How does a small helical protein hold on to a surface that is partly charged, partly greasy and partly exposed backbone? That is the problem posed by this site on pyruvate synthase from a candidate division WS1 bacterium, where lysines and arginines lie among aromatic rings and glycine-containing loops.

Here is the target: MSDMVEVRWHGRGGQGAKTASYILAVAAAEQGWQVQAFPEYGAERRGAPMKSYVRMSHGPLRLRSAVQEPSVVVVLDGTLVAGEHVAAGVPADGLILLNGTEDPAALKQRLGLPDTVKVGVVDATTIATETIGRPIPNTPMLGALAKLGDIVSLQAAEAAVRKTLGTKLAPAVVEGNMQAIQRAYEEVKVA

And here is our starting binder, 87 residues long: MKYTEEEAKKLLEFIFFAMKKGYPNEIIKKKIKEFLEFLEEFKKKFEKELKYGNKEADILFELEADLEIILEKFGADDPEDLKKKFK

Modelled complex:
């Protein structure tokens, strides 16, 4: 499907991949996308790697298959890079976003990626610690995605966070999440 | 199942409210355990529907995204780890 954008999130339990996927889906829906968000079923174990998916299209979405050829990959935990084949299925014009401090050009070379693939790196864990008060990297990565992914605006991501988290978290924590998203948007490095 | 989907949503609303207001952990933990029981029963009841991405899969994912927020609050990796931390 030529207008379909598929996002695969890689994380470990407790890192917020499902929450971030849900928020991304809300943001995309507000911008007029038809959306699905769903986890990879059947592989979840304590401390094990986990995947979550968002599928977006301007046309109807009928089936929920696992995402095999993601346009965008978001990696919440750099320890997953070696063992989880995080770049699998990413097309030549795809995007990989990593929570970490590695130089993105070095990461691209290490993963053997074509020059056409964009690699973004942002220290979302540090940003989250300094803004939200906890080292959970999920919402800052939405800012990096807004900057580089060309699928949701920063404003749509911020509105989606307020909509989904605003009634669930204390106001100061919600505002910390806003600051985290804005910082990651500004700080993500790309190669 | 012990709870309807709407009652489970109300249970989550209470859990988040209680966490924000600083209710005793024992009250919050009891309600979280009730919510976890609902999730297990829901997954069993709709096992086929969940496999094919039906309406039940959308409901479950929203509930699991909310559970993930609870897990983060208590420093837990998954529901079993959360139960361990409640002891």
């Amino acid at each position: 499907m030529s207008d379909m954008v598929e996002v695969r999130w890689h994380g470990r339990g407790g890192q917020g991949a499902k929450t971030a996927s849900y928020i991304l889906a809300v943001a995309a829906a507000e911008q007029g996308w038809q959306v699905q968000a769903f986890p990879e079923y059947g592989a979840e174990r304590r401390g094990a790697p986990m995947k979550s998916y968002v599928r977006m299209s301007h046309g109807p979405l009928r089936l929920r298959s696992a995402v095999q050829e993601p346009s965008v990959v978001v990696v919440l935990d750099g320890t997953l890079v070696a063992g989880e084949h995080v770049a699998a299925g990413v097309p030549a014009d795809g995007l990989i976003l990593l929570n970490g401090t590695e130089d993105p050009a070095a990461l691209k070379q290490r993963l053997g990626l074509p020059d056409t693939v964009k690699v973004g790196v942002v220290d979302a864990t540090t940003i989250a610690t300094e803004t939200i008060g906890r080292p959970i990297p999920n919402t800052p990565m939405l800012g990096a995605l807004a900057k580089l992914g060309d699928i949701v605006s920063l404003q749509a991501a911020e509105a989606a966070v307020r909509k989904t988290l605003g009634t669930k978290l204390a106001p100061a924590v919600v505002e910390g999440n806003m600051q985290a998203i804005q910082r990651a948007y500004e700080e993500v490095k790309v190669a | 199942m012990k709870y309807t989907e709407e009652e489970a949503k109300k249970l989550l609303e209470f859990i988040f409210f209680a966490m924000k207001k600083g209710y005793p952990n024992e009250i919050i933990k009891k309600k979280i355990k009730e919510f976890l029981e609902f999730l297990e029963e829901f997954k069993k009841k709709f096992e086929k529907e969940l496999k094919y991405g039906n309406k039940e899969a959308d409901i479950l994912f929203e509930l699991e995204a909310d559970l993930e927020i609870i897990l983060e609050k208590f420093g837990a990796d998954d529901p079993e780890d959360l139960k361990k931390k409640f002891k």

Every structure and change in binding that follows is a computational prediction, not an observation. At each step we mutate the parent, the best design so far, and compare the result with it.

We begin with A57V+E64N+A65E, and the binder is predicted to bind far less avidly. In the parent's third helix, Ala57 grazes the target's Tyr41, Glu64 forms a salt bridge with its Lys18, and Ala65 sits against its Thr19 and Tyr22. The variant cannot be placed reliably, so we have no new contacts to read. Crowding at position 65 and a lost charge pair are plausible causes.

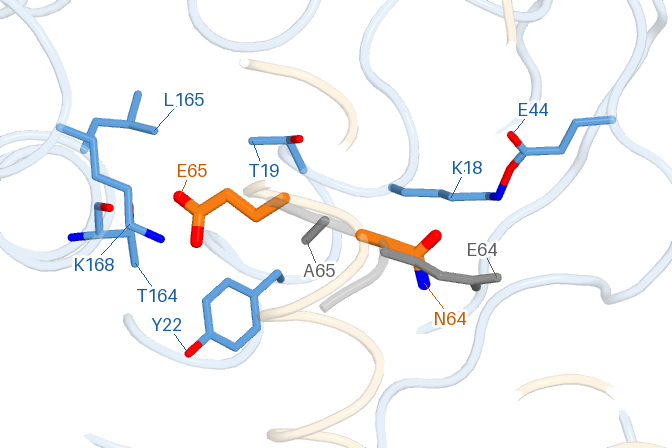
A65E and E64N near the target's Lys18, Thr19 and Tyr22, with old side chains gray, new ones orange and target residues blue. Here and below, any dashes link polar atoms that lie close in one sampled model; a bond that most other predictions lack is treated as absent in the text.

Once F16Y+E68Q+K73R is made, the predicted interaction is badly undermined. The binder's Tyr16 keeps the old contact with target Lys168, and its Arg73 gains a backbone hydrogen bond to target Arg134. But Glu68 was hydrogen-bonded to the target's backbone at Ala17, Lys18 and Thr19, and glutamine loses that network. Backbone NH groups at the start of a helix welcome a carboxylate, which makes E68Q my main suspect.

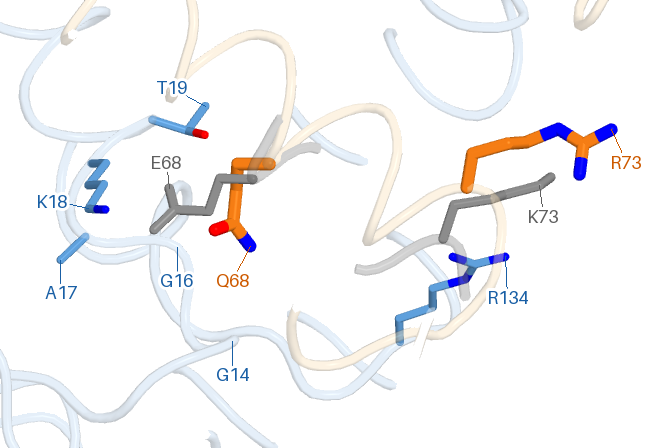
E68Q and K73R with the target's Ala17, Lys18, Thr19 and Arg134.

The A65N+I69L variant loses a great deal of predicted affinity. The binder's Asn65 hydrogen-bonds to target Thr19, while Leu69 gives up isoleucine's contact with that threonine and lies against target Leu165 and Lys168. Nearby, the binder's Glu68 loses its bond to Ala17. Perhaps the larger residue at 65 disturbs the seating of the helix.

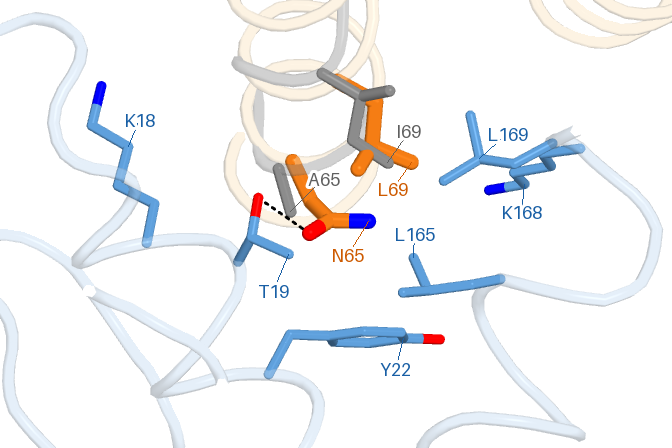
I69L and A65N beside the target's Thr19, Tyr22, Leu165 and Lys168.

K20P+E64N is expected to lower affinity sharply. Lys20, in the binder's first helix, bonds to the backbone of target Thr167 and rests on Lys168 and Leu169; proline meets only Ala170, and may distort its own helix. Asn64, meanwhile, cannot keep the salt bridge to target Lys18. Either change could be costly, and we stay with the starting design.

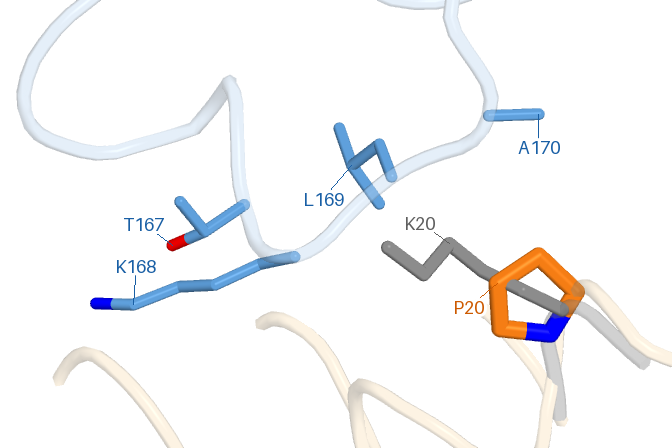
K20P near the target's Thr167, Lys168, Leu169 and Ala170.

With D58Y+L60Y, the binder is predicted to bind more avidly. Position 58, in the third helix, trades a salt bridge to target Arg64 for ring contacts with target Tyr22 and Ala37. Tyr60 finds no lasting partner, but the binder's loop residue Tyr52 now settles against target Arg64, Ser65 and Ala66. Burying nonpolar surface probably outweighs the charge pair. This becomes our parent.

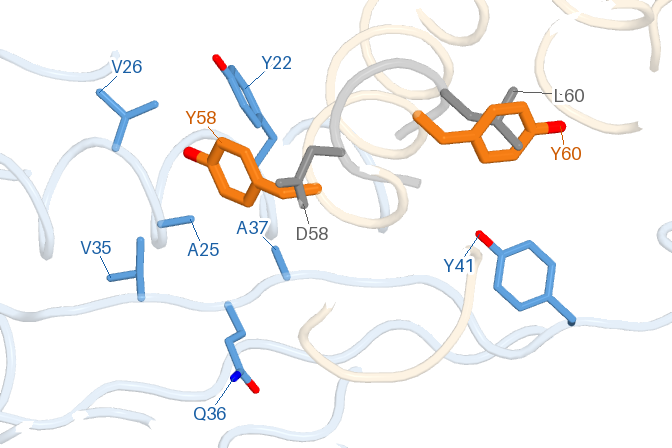
D58Y and L60Y with the target's Tyr22, Ala37 and Tyr41.

Once F61L+E72S+K73Y is made, the modelled interaction is strengthened. The binder's Leu61 keeps phenylalanine's contacts with target Lys18, Tyr22, Ala37, Phe38 and Pro39, but not Ser21 or Ser52. Ser72 replaces a salt bridge to target Arg134 with a backbone hydrogen bond, and Tyr73 just brushes that arginine. The binder's Tyr60, Glu64 and Ala65 all gain contacts, so the smaller leucine may let the helix sit closer, though we cannot separate the mutations. All three go forward in the new parent.

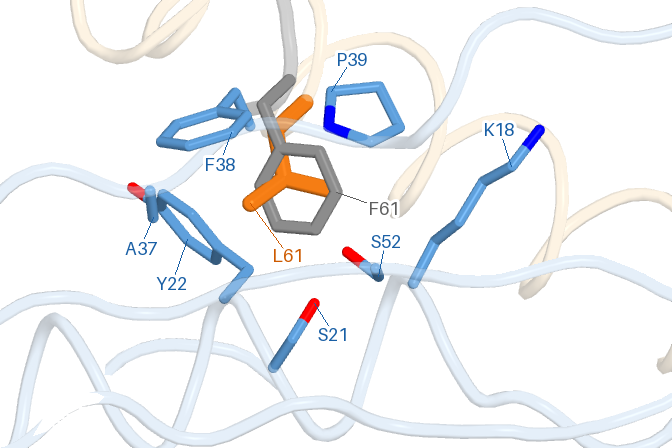
F61L among the target's Lys18, Ser21, Tyr22, Ala37, Phe38 and Pro39.

The L50Y+L61V variant loses predicted affinity. In the binder's second helix, Tyr50 has less contact with target Tyr41 than leucine had. Val61 no longer reaches target Lys18, and may simply be too short for this pocket.

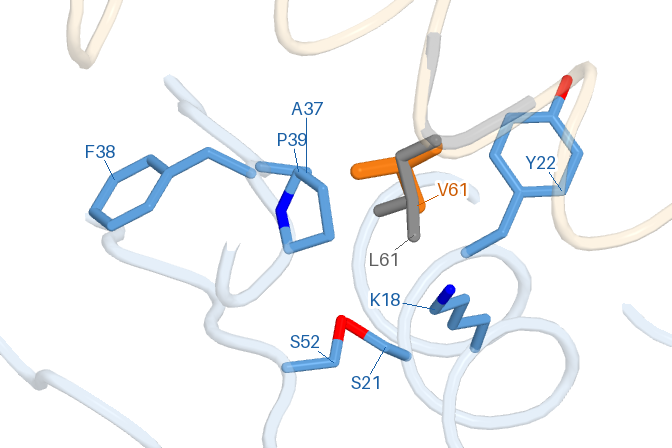
L61V facing the target's Lys18, Tyr22, Phe38 and Pro39.

E47D+A65S is expected to leave affinity about intact. Asp47, in the second helix, turns a glancing contact with target Tyr41 into a hydrogen bond. Ser65 adds one to target Thr19 but loses alanine's contact with Tyr22. Serine seems small enough to fit, yet new hydrogen bonds need not pay, since polar groups must first shed water. We keep the parent.

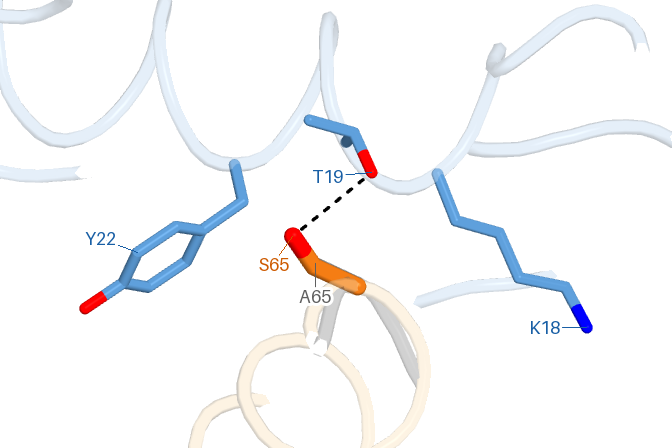
A65S beside the target's Lys18, Thr19 and Tyr22.

With G53Q+I69L, the binder is predicted to bind much as before. Gln53 reaches from its loop to target Phe38 and Arg64, while the neighbouring Tyr52 loses contacts, a possible trade-off. Leu69 keeps target Leu165 and lets go of Thr19. Its tolerance here, albeit in a different parent, points toward A65N as the earlier trouble. Neither mutation is kept.

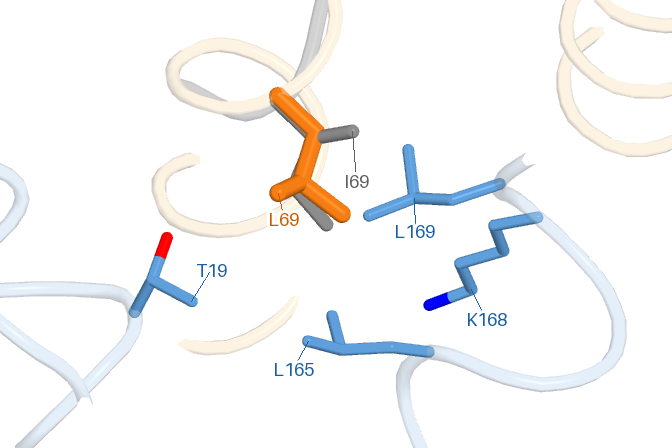
I69L with the target's Thr19, Leu165, Lys168 and Leu169.

Once G53D+A57R is made, the computed interaction is essentially preserved. The binder's Asp53 only skims target Arg64. Arg57 goes well beyond alanine, lying against target Phe38 and bonding to the backbone of Arg64, but it also approaches the like charge of target Arg55. These effects may cancel, and the parent stands.

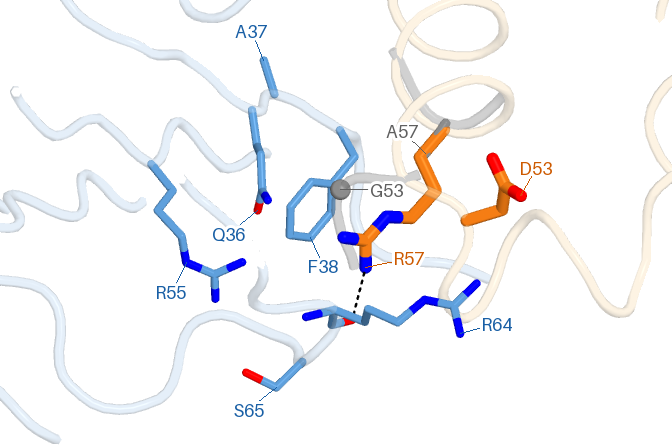
A57R and G53D near the target's Phe38, Arg55 and Arg64.

The Y58F+A65V+D81W variant loses affinity in the prediction. The binder's Phe58 retains target Tyr22, but not the Ala25 and Ala37 contacts that tyrosine makes in this parent. Val65 touches target Lys18 but loses the backbone hydrogen bond to Thr19. In the fourth helix, Trp81 forfeits aspartate's salt bridge to target Arg46 and finds no replacement. Any of these could contribute.

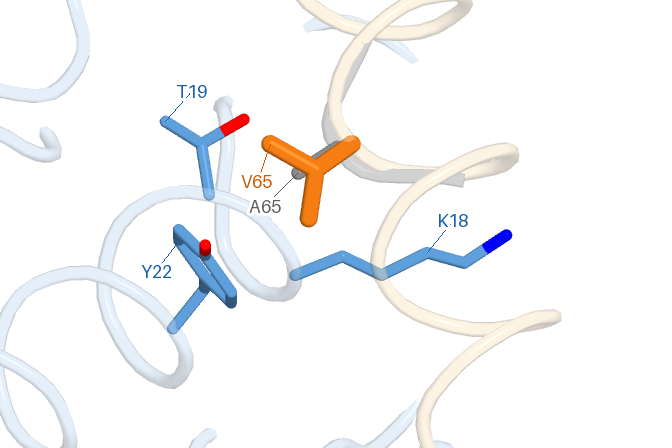
A65V against the target's Lys18, Thr19 and Tyr22.

F16H+L50F is expected to lower affinity. The binder's His16 still meets target Lys168, and its Phe50 still meets Tyr41, so these contacts explain little. We do see the binder's Lys20 leave Lys168 and shift its hydrogen bond from Thr167 to Gly166, which may reflect a less settled first helix.

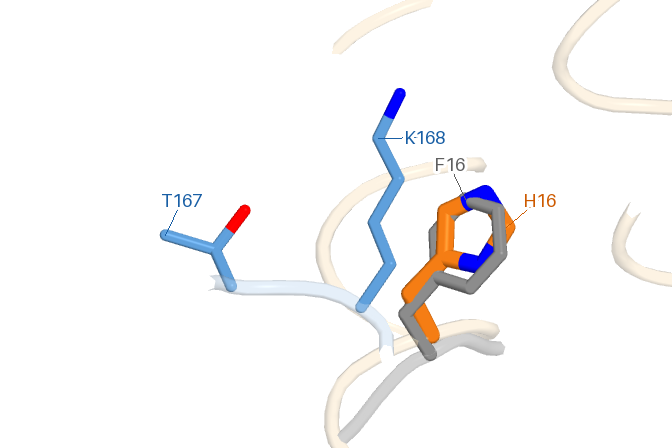
F16H beside the target's Thr167 and Lys168.

With Y58T+L61I+D77Y, the binder is predicted to bind less avidly. Thr58 hydrogen-bonds to the backbone of target Ala37 but abandons the ring's contacts with Tyr22 and Ala25. Ile61 has the same partners as leucine, although, like valine, it branches close to the backbone and suits a helix less well. The loop residue Tyr77 has less contact with target Gly13 than aspartate did. Losing the ring at 58 is a likely cost.

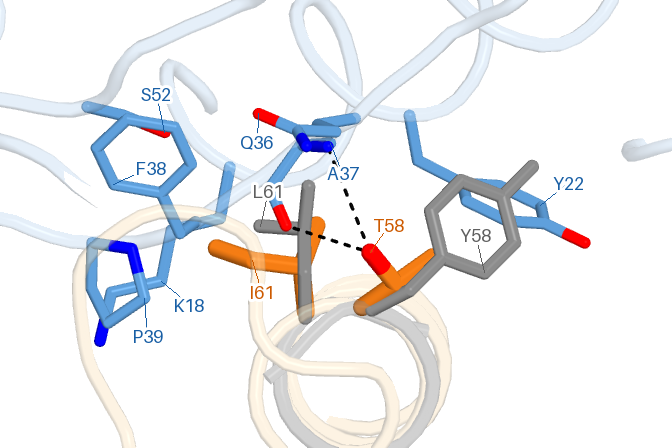
L61I and Y58T with the target's Tyr22, Ala37, Phe38 and Pro39.

Once E49F+L50W+D77A is made, the predicted interaction stays about the same. Position 49 has no lasting target contact before or after. The binder's Trp50 adds target Pro39 to its contact with Tyr41, while Ala77 loosens the contact with Gly13. The extra aromatic surface brings no net gain, and the parent remains.

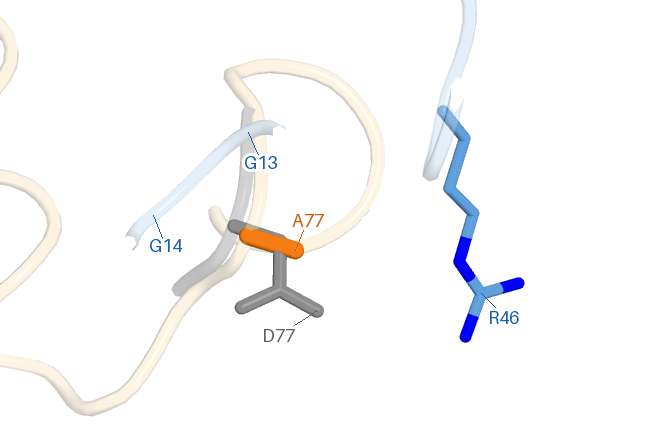
D77A near the target's Gly13, Gly14 and Arg46.

The K20T+I69V variant roughly keeps its predicted affinity. The binder's Thr20 loses the hydrogen bond to target Thr167 but still rests on Lys168 and Leu169, and the shorter Val69 only grazes Leu165. That bond thus looks dispensable, suggesting that the earlier K20P variant suffered from proline itself or from the accompanying E64N. We do not carry this pair forward.

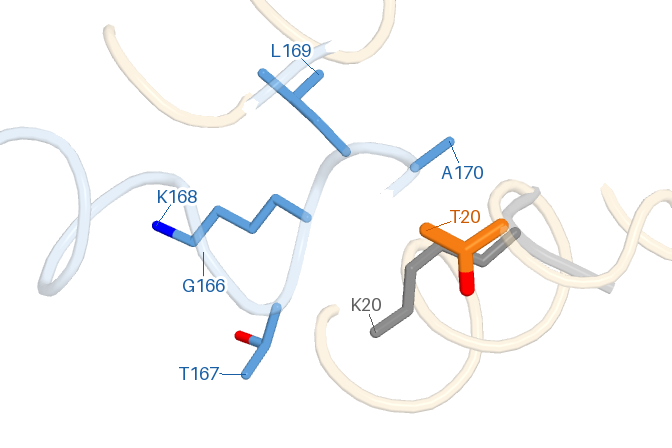
K20T beside the target's Thr167, Lys168 and Leu169.

Our best design, then, combines D58Y+L60Y with F61L+E72S+K73Y. It has a confidently modelled interface and is predicted to bind far better than the start.

Here is its sequence: MKYTEEEAKKLLEFIFFAMKKGYPNEIIKKKIKEFLEFLEEFKKKFEKELKYGNKEAYIYLELEADLEIILSYFGADDPEDLKKKFK

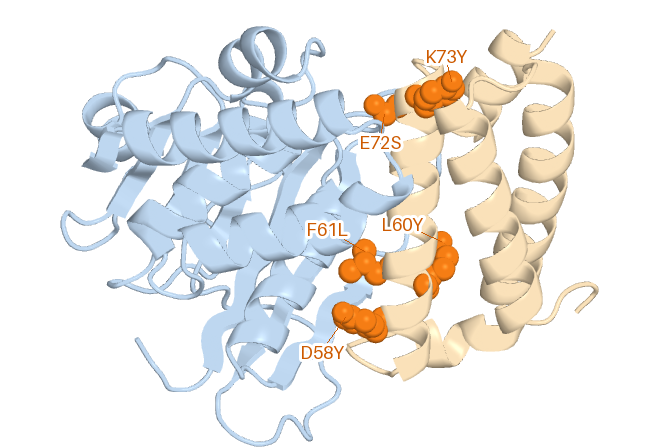
The final complex, with the target pale blue, the binder pale orange and side chains that differ from the start as orange spheres.

So what does this target want? Remembering that no mutation was tested alone, the predictions favor a binder whose third helix carries the interface. That means tyrosine at 58 against target Tyr22, Ala25 and Ala37, leucine at 61 in the pocket by Phe38 and Pro39, and a small alanine or serine at 65 against Thr19. They favor acids where the target offers a matching partner: Glu68 at the backbone around Lys18 and Thr19, Glu64 at the Lys18 side chain, and perhaps Asp81 at Arg46. The binder's original salt bridges from 58 and 72 appear expendable, and its positions 20, 53 and 69 allow some variety.

The predictions count against designs with larger residues at 65, valine or isoleucine at 61, neutral amides at 64 or 68, or proline in the first helix. Here, a close fit along the central helix seems to matter more than extra contacts at the rim.